Scientist: The target is a peptidoglycan recognition protein family protein from Bacillota.

Target sequence: MLKQQLINSSKYDVKCPYEMNPEGICIHNTANDASAQNERDNVNREDNNAEVSFHIAIDDIESIQLIPFNRNTWHAGDGGSGQGNRRYISIEICYSKSGGDRLNKVEAMAARVAAKLLKDYGWGIDKVKAHRDFSNKNCPHRTDMNNLKQMIQSKLNG

Starting binder: VSDPALQTMNLFSALRRKYRAIPDPGERRAAILAEIRAEMGADFDLYARLYDGYQRQDFEPLLQ

Computed backbone of the complex, before any changes:
Amino acid sequence: MLKQQLINSSKYDVKCPYEMNPEGICIHNTANDASAQNERDNVNREDNNAEVSFHIAIDDIESIQLIPFNRNTWHAGDGGSGQGNRRYISIEICYSKSGGDRLNKVEAMAARVAAKLLKDYGWGIDKVKAHRDFSNKNCPHRTDMNNLKQMIQSKLNG
Amino acid sequence: VSDPALQTMNLFSALRRKYRAIPDPGERRAAILAEIRAEMGADFDLYARLYDGYQRQDFEPLLQ
Repeated sequence: MLKQQLINSSKYDVKCPYEMNPEGICIHNTANDASAQNERDNVNREDNNAEVSFHIAIDDIESIQLIPFNRNTWHAGDGGSGQGNRRYISIEICYSKSGGDRLNKVEAMAARVAAKLLKDYGWGIDKVKAHRDFSNKNCPHRTDMNNLKQMIQSKLNG
Repeated sequence: VSDPALQTMNLFSALRRKYRAIPDPGERRAAILAEIRAEMGADFDLYARLYDGYQRQDFEPLLQ
């Protein structure tokens, strides 16, 4: 279900420089129609030195973890010491520009991955946040967080 | 050479790292913007807006 394809450790000083003890999950929409593999490969490009990164990219066929959960990512827009950036596992939901049935499949996959993480860490649904909970951005812009949380809760109960 | 949006994001990230030790967010932003002004000249107003968007993870302006 969750495939590990970590970025080169040479990129850690830029993409994930700080140790993290996770406190929850932060949900994002990519706002583009690149695959999970493309999202991971873009973060791993030798010439990509931007402070933009995330732990997990999910599309309709796979889920890829690209950064270890014991390191931060730059995902929440809340700065170098922000709680989102420093304490939350970041999930990017792909195919969120076009939307539609493909996005519905990605969201179902994301609910399964999130439920597994909540179980693994002993967390409840209150530990699932959105980008907008940490900074002023309309993200996720297509994914309804109430609907996603209901799907996640259903998988926790099952 | 990589695409212009990525080059701009790399610059902004390098400036964030250069000035990360300044504890006051306002002073840190001012120092970064001063370098952007020196680098971009007449395009400063555009790049200042792009920088503030980049801080919020708002990349749409950079794609234009």

Every structure and binding effect discussed here is computed rather than measured.

Is Q57M, in a binder loop, an upgrade?

Colleague: Yes, a large predicted upgrade. Glutamine lies against the target's H75 and H131, with a backbone hydrogen bond to target K137. Methionine keeps all that and also reaches target A76 and G77, so a flexible, nonpolar side chain seems to fit better. Q57M enters the working design.

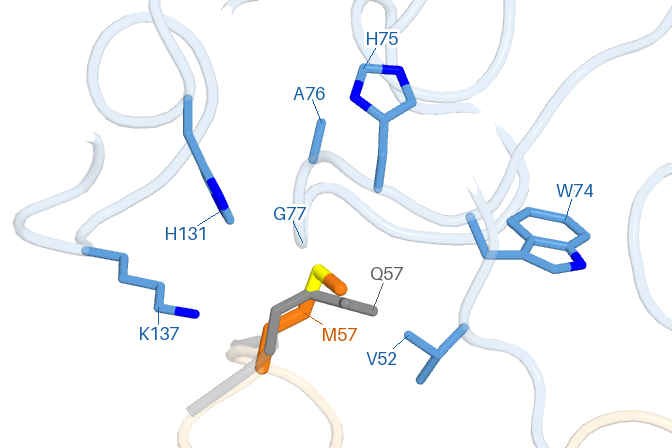
Q57M near target H75, A76, G77, H131 and K137, with the old side chain gray, the new one orange and target residues blue. These views use one predicted model apiece and draw its polar contacts as dashes; the text counts only contacts that most of the models share.

Scientist: How would you characterise the impact of R17K, in the binder's first helix, on the bound state?

Colleague: The modelled bound state is strongly destabilised. Arginine touches target V14, hydrogen-bonds to the backbone of target N49 and forms a salt bridge with target E51. Lysine trades all three for a salt bridge with target D13. Positive charge alone apparently cannot replace arginine's broad guanidinium group.

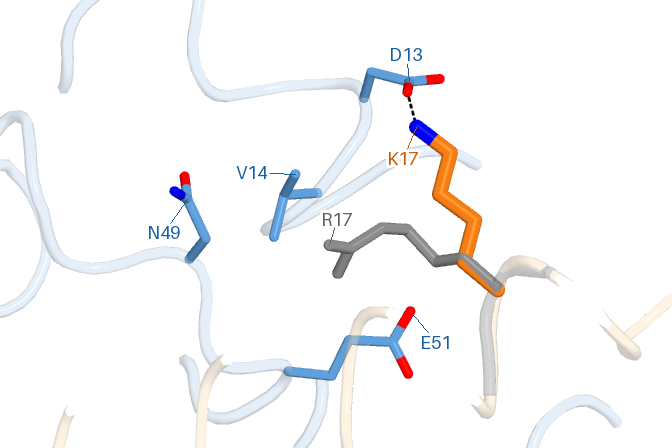
R17K with target D13, V14, N49 and E51.

Scientist: Could R17Y boost affinity for the target?

Colleague: No, it is predicted to reduce binding sharply, and the binder has no reliable placement. Tyrosine offers bulk and a hydroxyl, but no positive charge to pair with target E51.

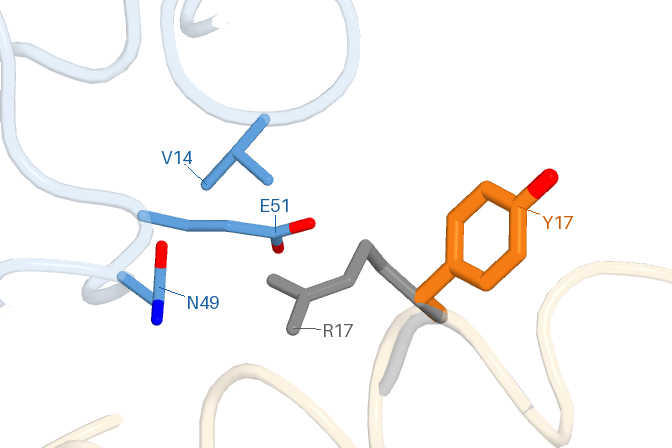
R17Y laid onto the earlier design's pose, with target V14, N49 and E51.

Scientist: Say what N10D, also in the first helix, does to the interaction.

Colleague: It greatly loosens the predicted interaction, leaving the pose uncertain. Asparagine hydrogen-bonds to the backbone of D47, N49 and A50 in a target loop. Aspartate is similar in shape but cannot donate hydrogen bonds through its side chain, and its charge may be unwelcome near backbone carbonyls.

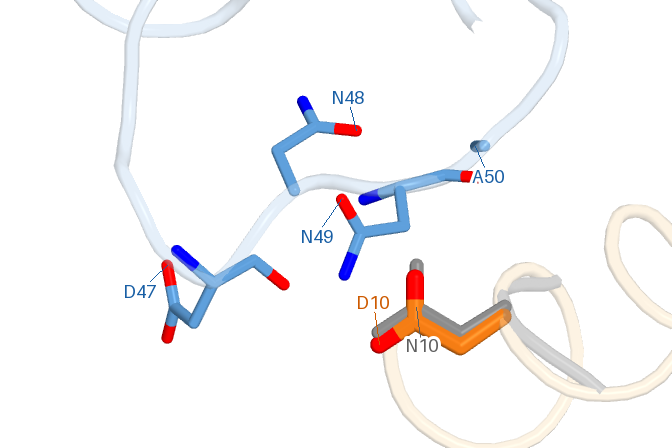
N10D laid onto the earlier design's pose, with target D47, N48, N49 and A50.

Scientist: Does M9E, next door, leave binding unchanged?

Colleague: No, computed binding falls steeply, and no dependable pose emerges. Methionine rests on target A50. Putting a carboxylate against that methyl group would probably cost hydration with no compensating partner.

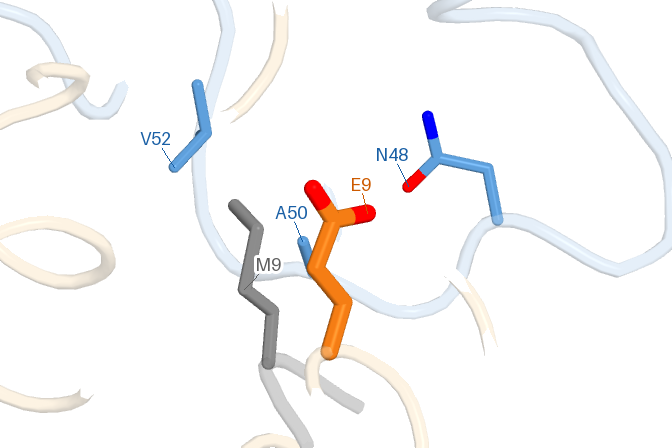
M9E with target N48, A50 and V52.

Scientist: Is F59W, in the binder's fourth helix, an upgrade?

Colleague: No, a predicted downgrade. Both rings sit against target V52, so the contacts don't explain the loss. The larger indole may simply fit less comfortably.

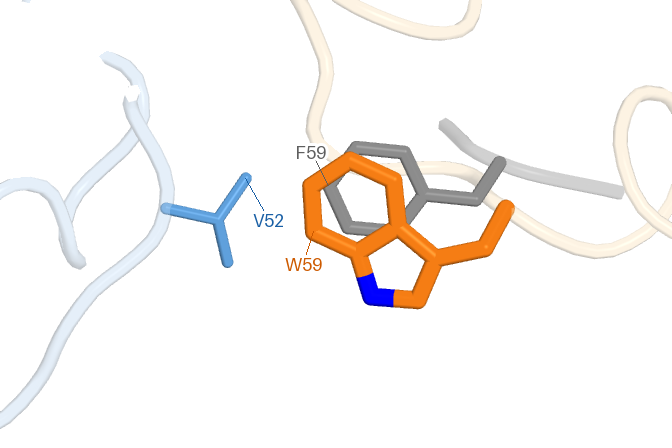
F59W with target V52.

Scientist: What impact does Y54F, in the binder's third helix, have on the bound state?

Colleague: The bound state is predicted to be stabilised. Phenylalanine keeps tyrosine's contact with target V52 but gives up its hydrogen bond to the backbone of target E51, and binder M57 loses touch with target A76. Those losses don't explain a gain, though perhaps the hydroxyl costs more to bury than its bond repays. Y54F joins Q57M in the working design.

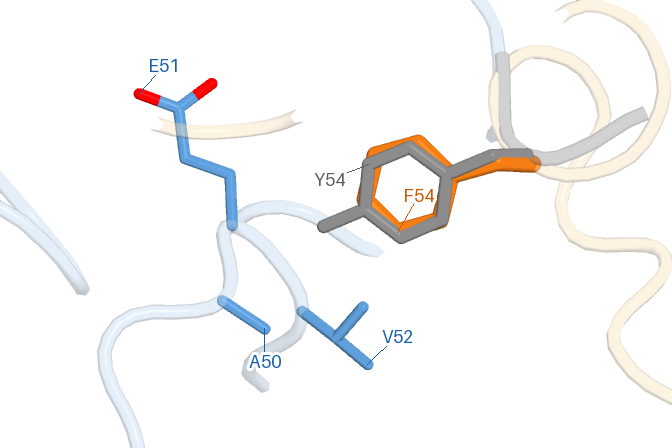
Y54F with target A50, E51 and V52.

Scientist: Could S13N, back in the first helix, boost affinity?

Colleague: No, binding is expected to drop heavily, and the binder's position becomes uncertain. Serine nestles against target A50 and E51 and hydrogen-bonds to the latter's backbone. Asparagine may be too large for such a close approach.

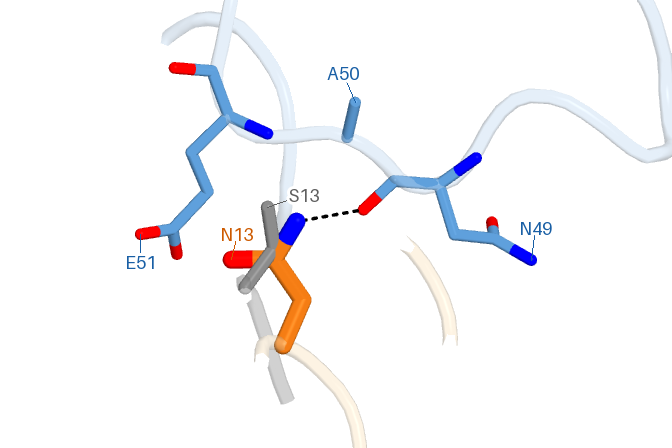
S13N with target N49, A50 and E51.

Scientist: Say what R17Y does now that the binder carries F54.

Colleague: It again loosens the modelled interaction severely, with no trustworthy pose. The change at binder position 54 evidently doesn't make arginine's bonds to target N49 and E51 dispensable.

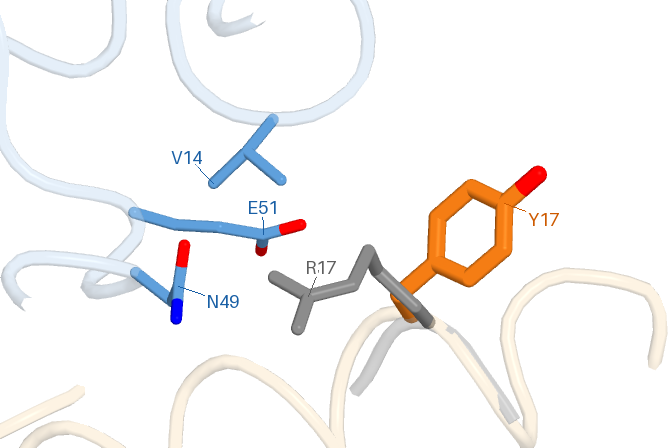
R17Y laid onto the pose of the design carrying F54, with target V14, N49 and E51.

Scientist: Does F54I leave binding unchanged?

Colleague: No, predicted binding goes far down. Isoleucine is hydrophobic too, but shorter and branched, and it makes no lasting target contact. Binder M57 picks up target V52 while losing target G77, perhaps shifting toward the space the ring vacates.

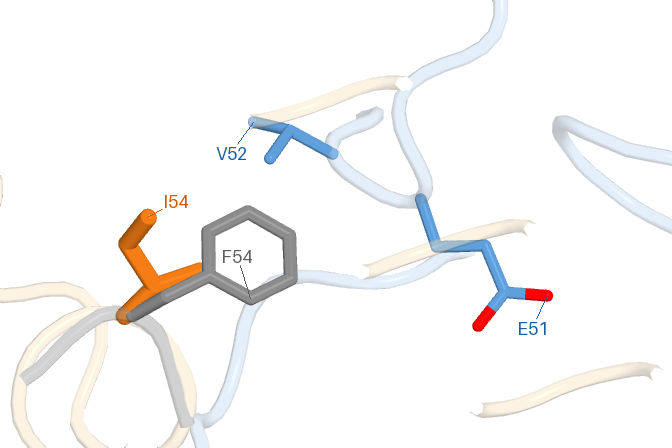
F54I with target E51 and V52.

Scientist: Is D3N, near the binder's N-terminus, an upgrade?

Colleague: No, more of a sidegrade in the predictions. Aspartate only grazes target R45, and asparagine has no persistent partner, so the charge seems to contribute little. Binder M57 regains target A76 without evident benefit. The working design keeps D3.

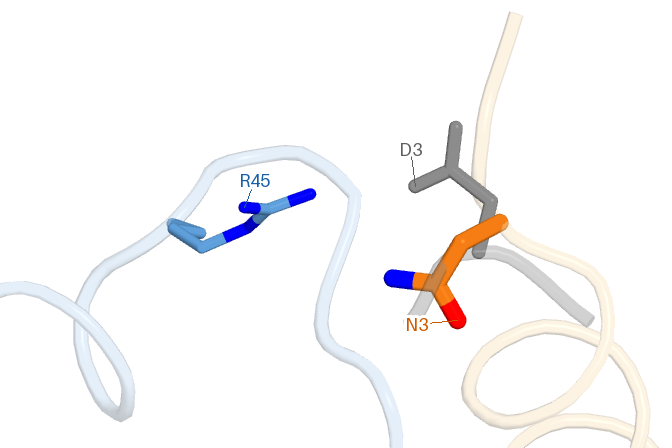
D3N with target R45.

Scientist: How does F54M affect the bound state?

Colleague: It is markedly destabilised in the model. Methionine merely brushes target A50, E51 and V52, although binder M57 again gains contact with V52. Taken with isoleucine, this suggests the position needs a flat aromatic ring as well as hydrophobicity.

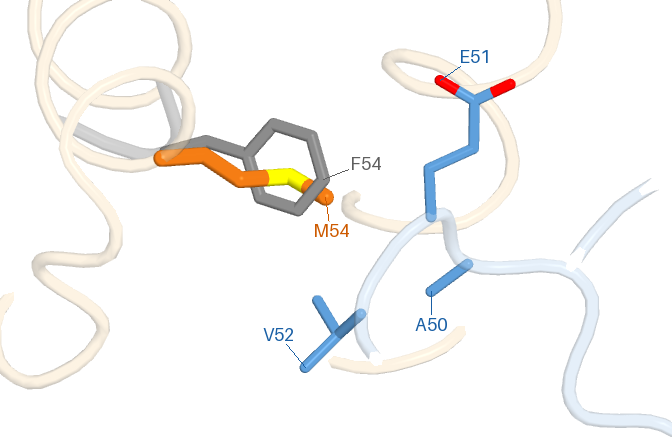
F54M with target A50, E51 and V52.

Scientist: Could R20V, in the loop after the binder's first helix, boost affinity?

Colleague: No, it is expected to reduce binding. Arginine forms a salt bridge with target E51, whereas short, neutral valine makes no stable contact. Binder R16 and R17 still pair with E51, which may be why the loss is smaller than at position 17.

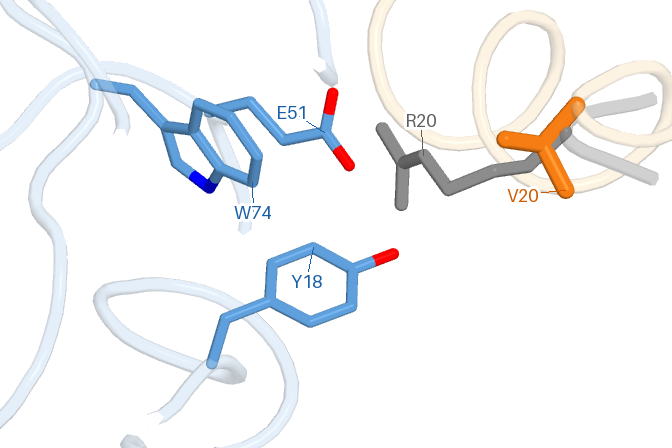
R20V with target Y18, E51 and W74.

Scientist: Say what N10R does to the interaction.

Colleague: It loosens it drastically in the prediction, with no convincing pose. Arginine can donate hydrogen bonds, but is probably too long to reach the backbone of target D47, N49 and A50 with asparagine's geometry.

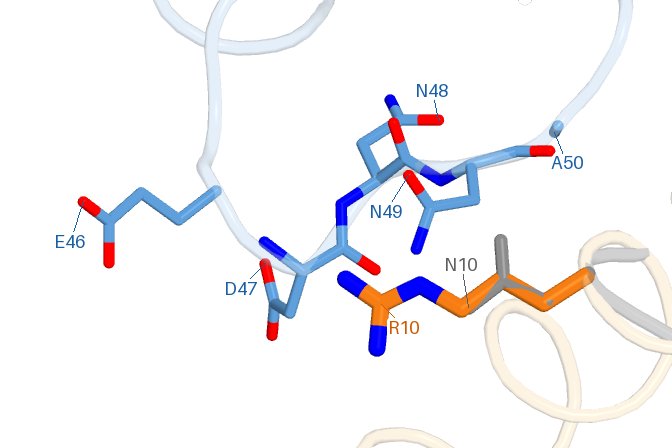
N10R laid onto the earlier design's pose, with target E46, D47, N48, N49 and A50.

Scientist: Does M57E leave binding unchanged?

Colleague: No, computed binding drops a long way. Glutamate retains methionine's contacts, and even adds packing against target K137 and a hydrogen bond to the backbone of target G77. The contacts therefore don't account for the result. Partly burying a charge may be the cost, consistent with methionine also outperforming polar glutamine.

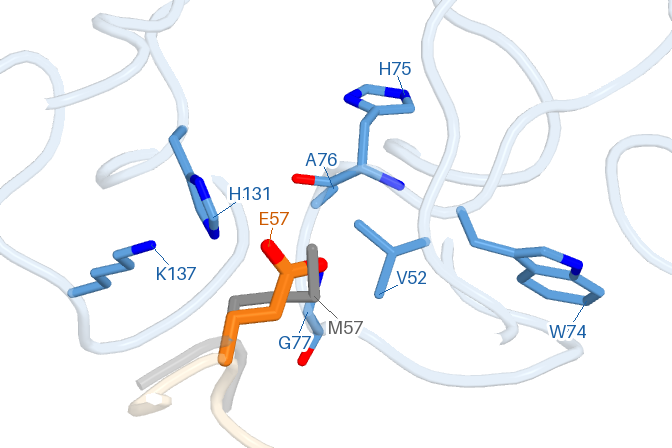
M57E with target H75, G77, H131 and K137.

Scientist: Is N10Y an upgrade?

Colleague: No, a large predicted downgrade, and the binding mode is unresolved. A bulky ring with a distant hydroxyl is unlikely to reproduce asparagine's close hydrogen bonds to the target loop.

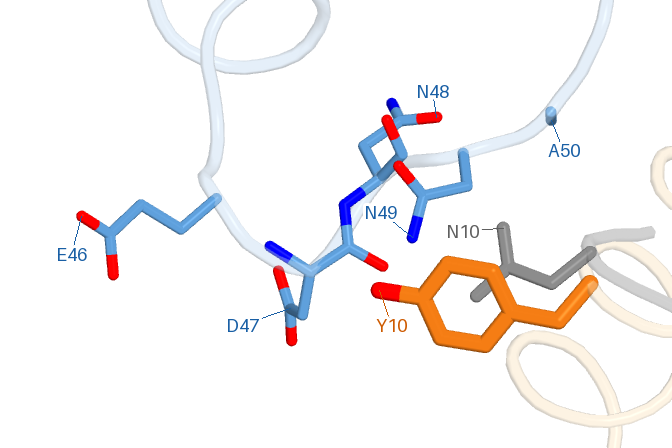
N10Y laid onto the earlier design's pose, with target E46, D47, N48, N49 and A50.

Scientist: How would you characterise the impact of N10L on the bound state?

Colleague: The predicted bound state is greatly destabilised, again without a settled pose. Leucine is near asparagine's size, but its side chain cannot hydrogen-bond to the target backbone. All the replacements tried here point to a need for both compact shape and amide chemistry.

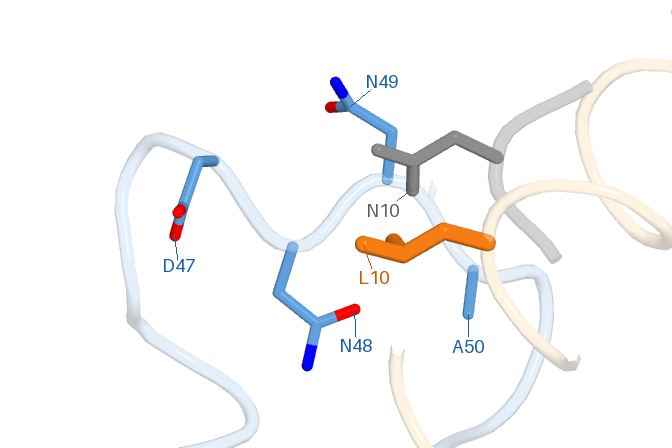
N10L with target D47, N48, N49 and A50.

Scientist: Which design is best overall?

Colleague: The working design with Q57M+Y54F. It is predicted to bind far better than the start, and its interface is modelled with confidence.

Final binder: VSDPALQTMNLFSALRRKYRAIPDPGERRAAILAEIRAEMGADFDLYARLYDGFQRMDFEPLLQ

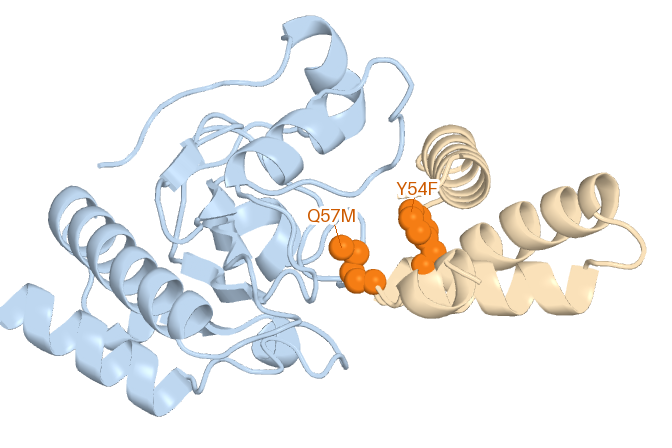
The final complex, with the target pale blue, the binder pale orange and the side chains changed by Q57M+Y54F as orange spheres.

Scientist: What does this target want from a binder?

Colleague: The predictions favor a precise polar fit to the target loop from D47 to V52. On the binder, that means asparagine at 10 and a small serine at 13 to bond with the loop's backbone, and arginines at 17 and 20 to pair with target E51. Binder R16 also pairs with E51, and binder L6 lies against target D47 and N48, though neither is tested by mutation.

Around that polar core, they favor nonpolar side chains: methionine at 9 on target A50, phenylalanines at 54 and 59 on target V52, and methionine at 57 against target H75, G77 and H131.

They argue against glutamate at 9 or 57, replacing N10 or either tested arginine, enlarging 13 or 59, and losing the ring at 54. An extra hydrogen bond is no guarantee of better predicted binding, as Y54 and E57 both show.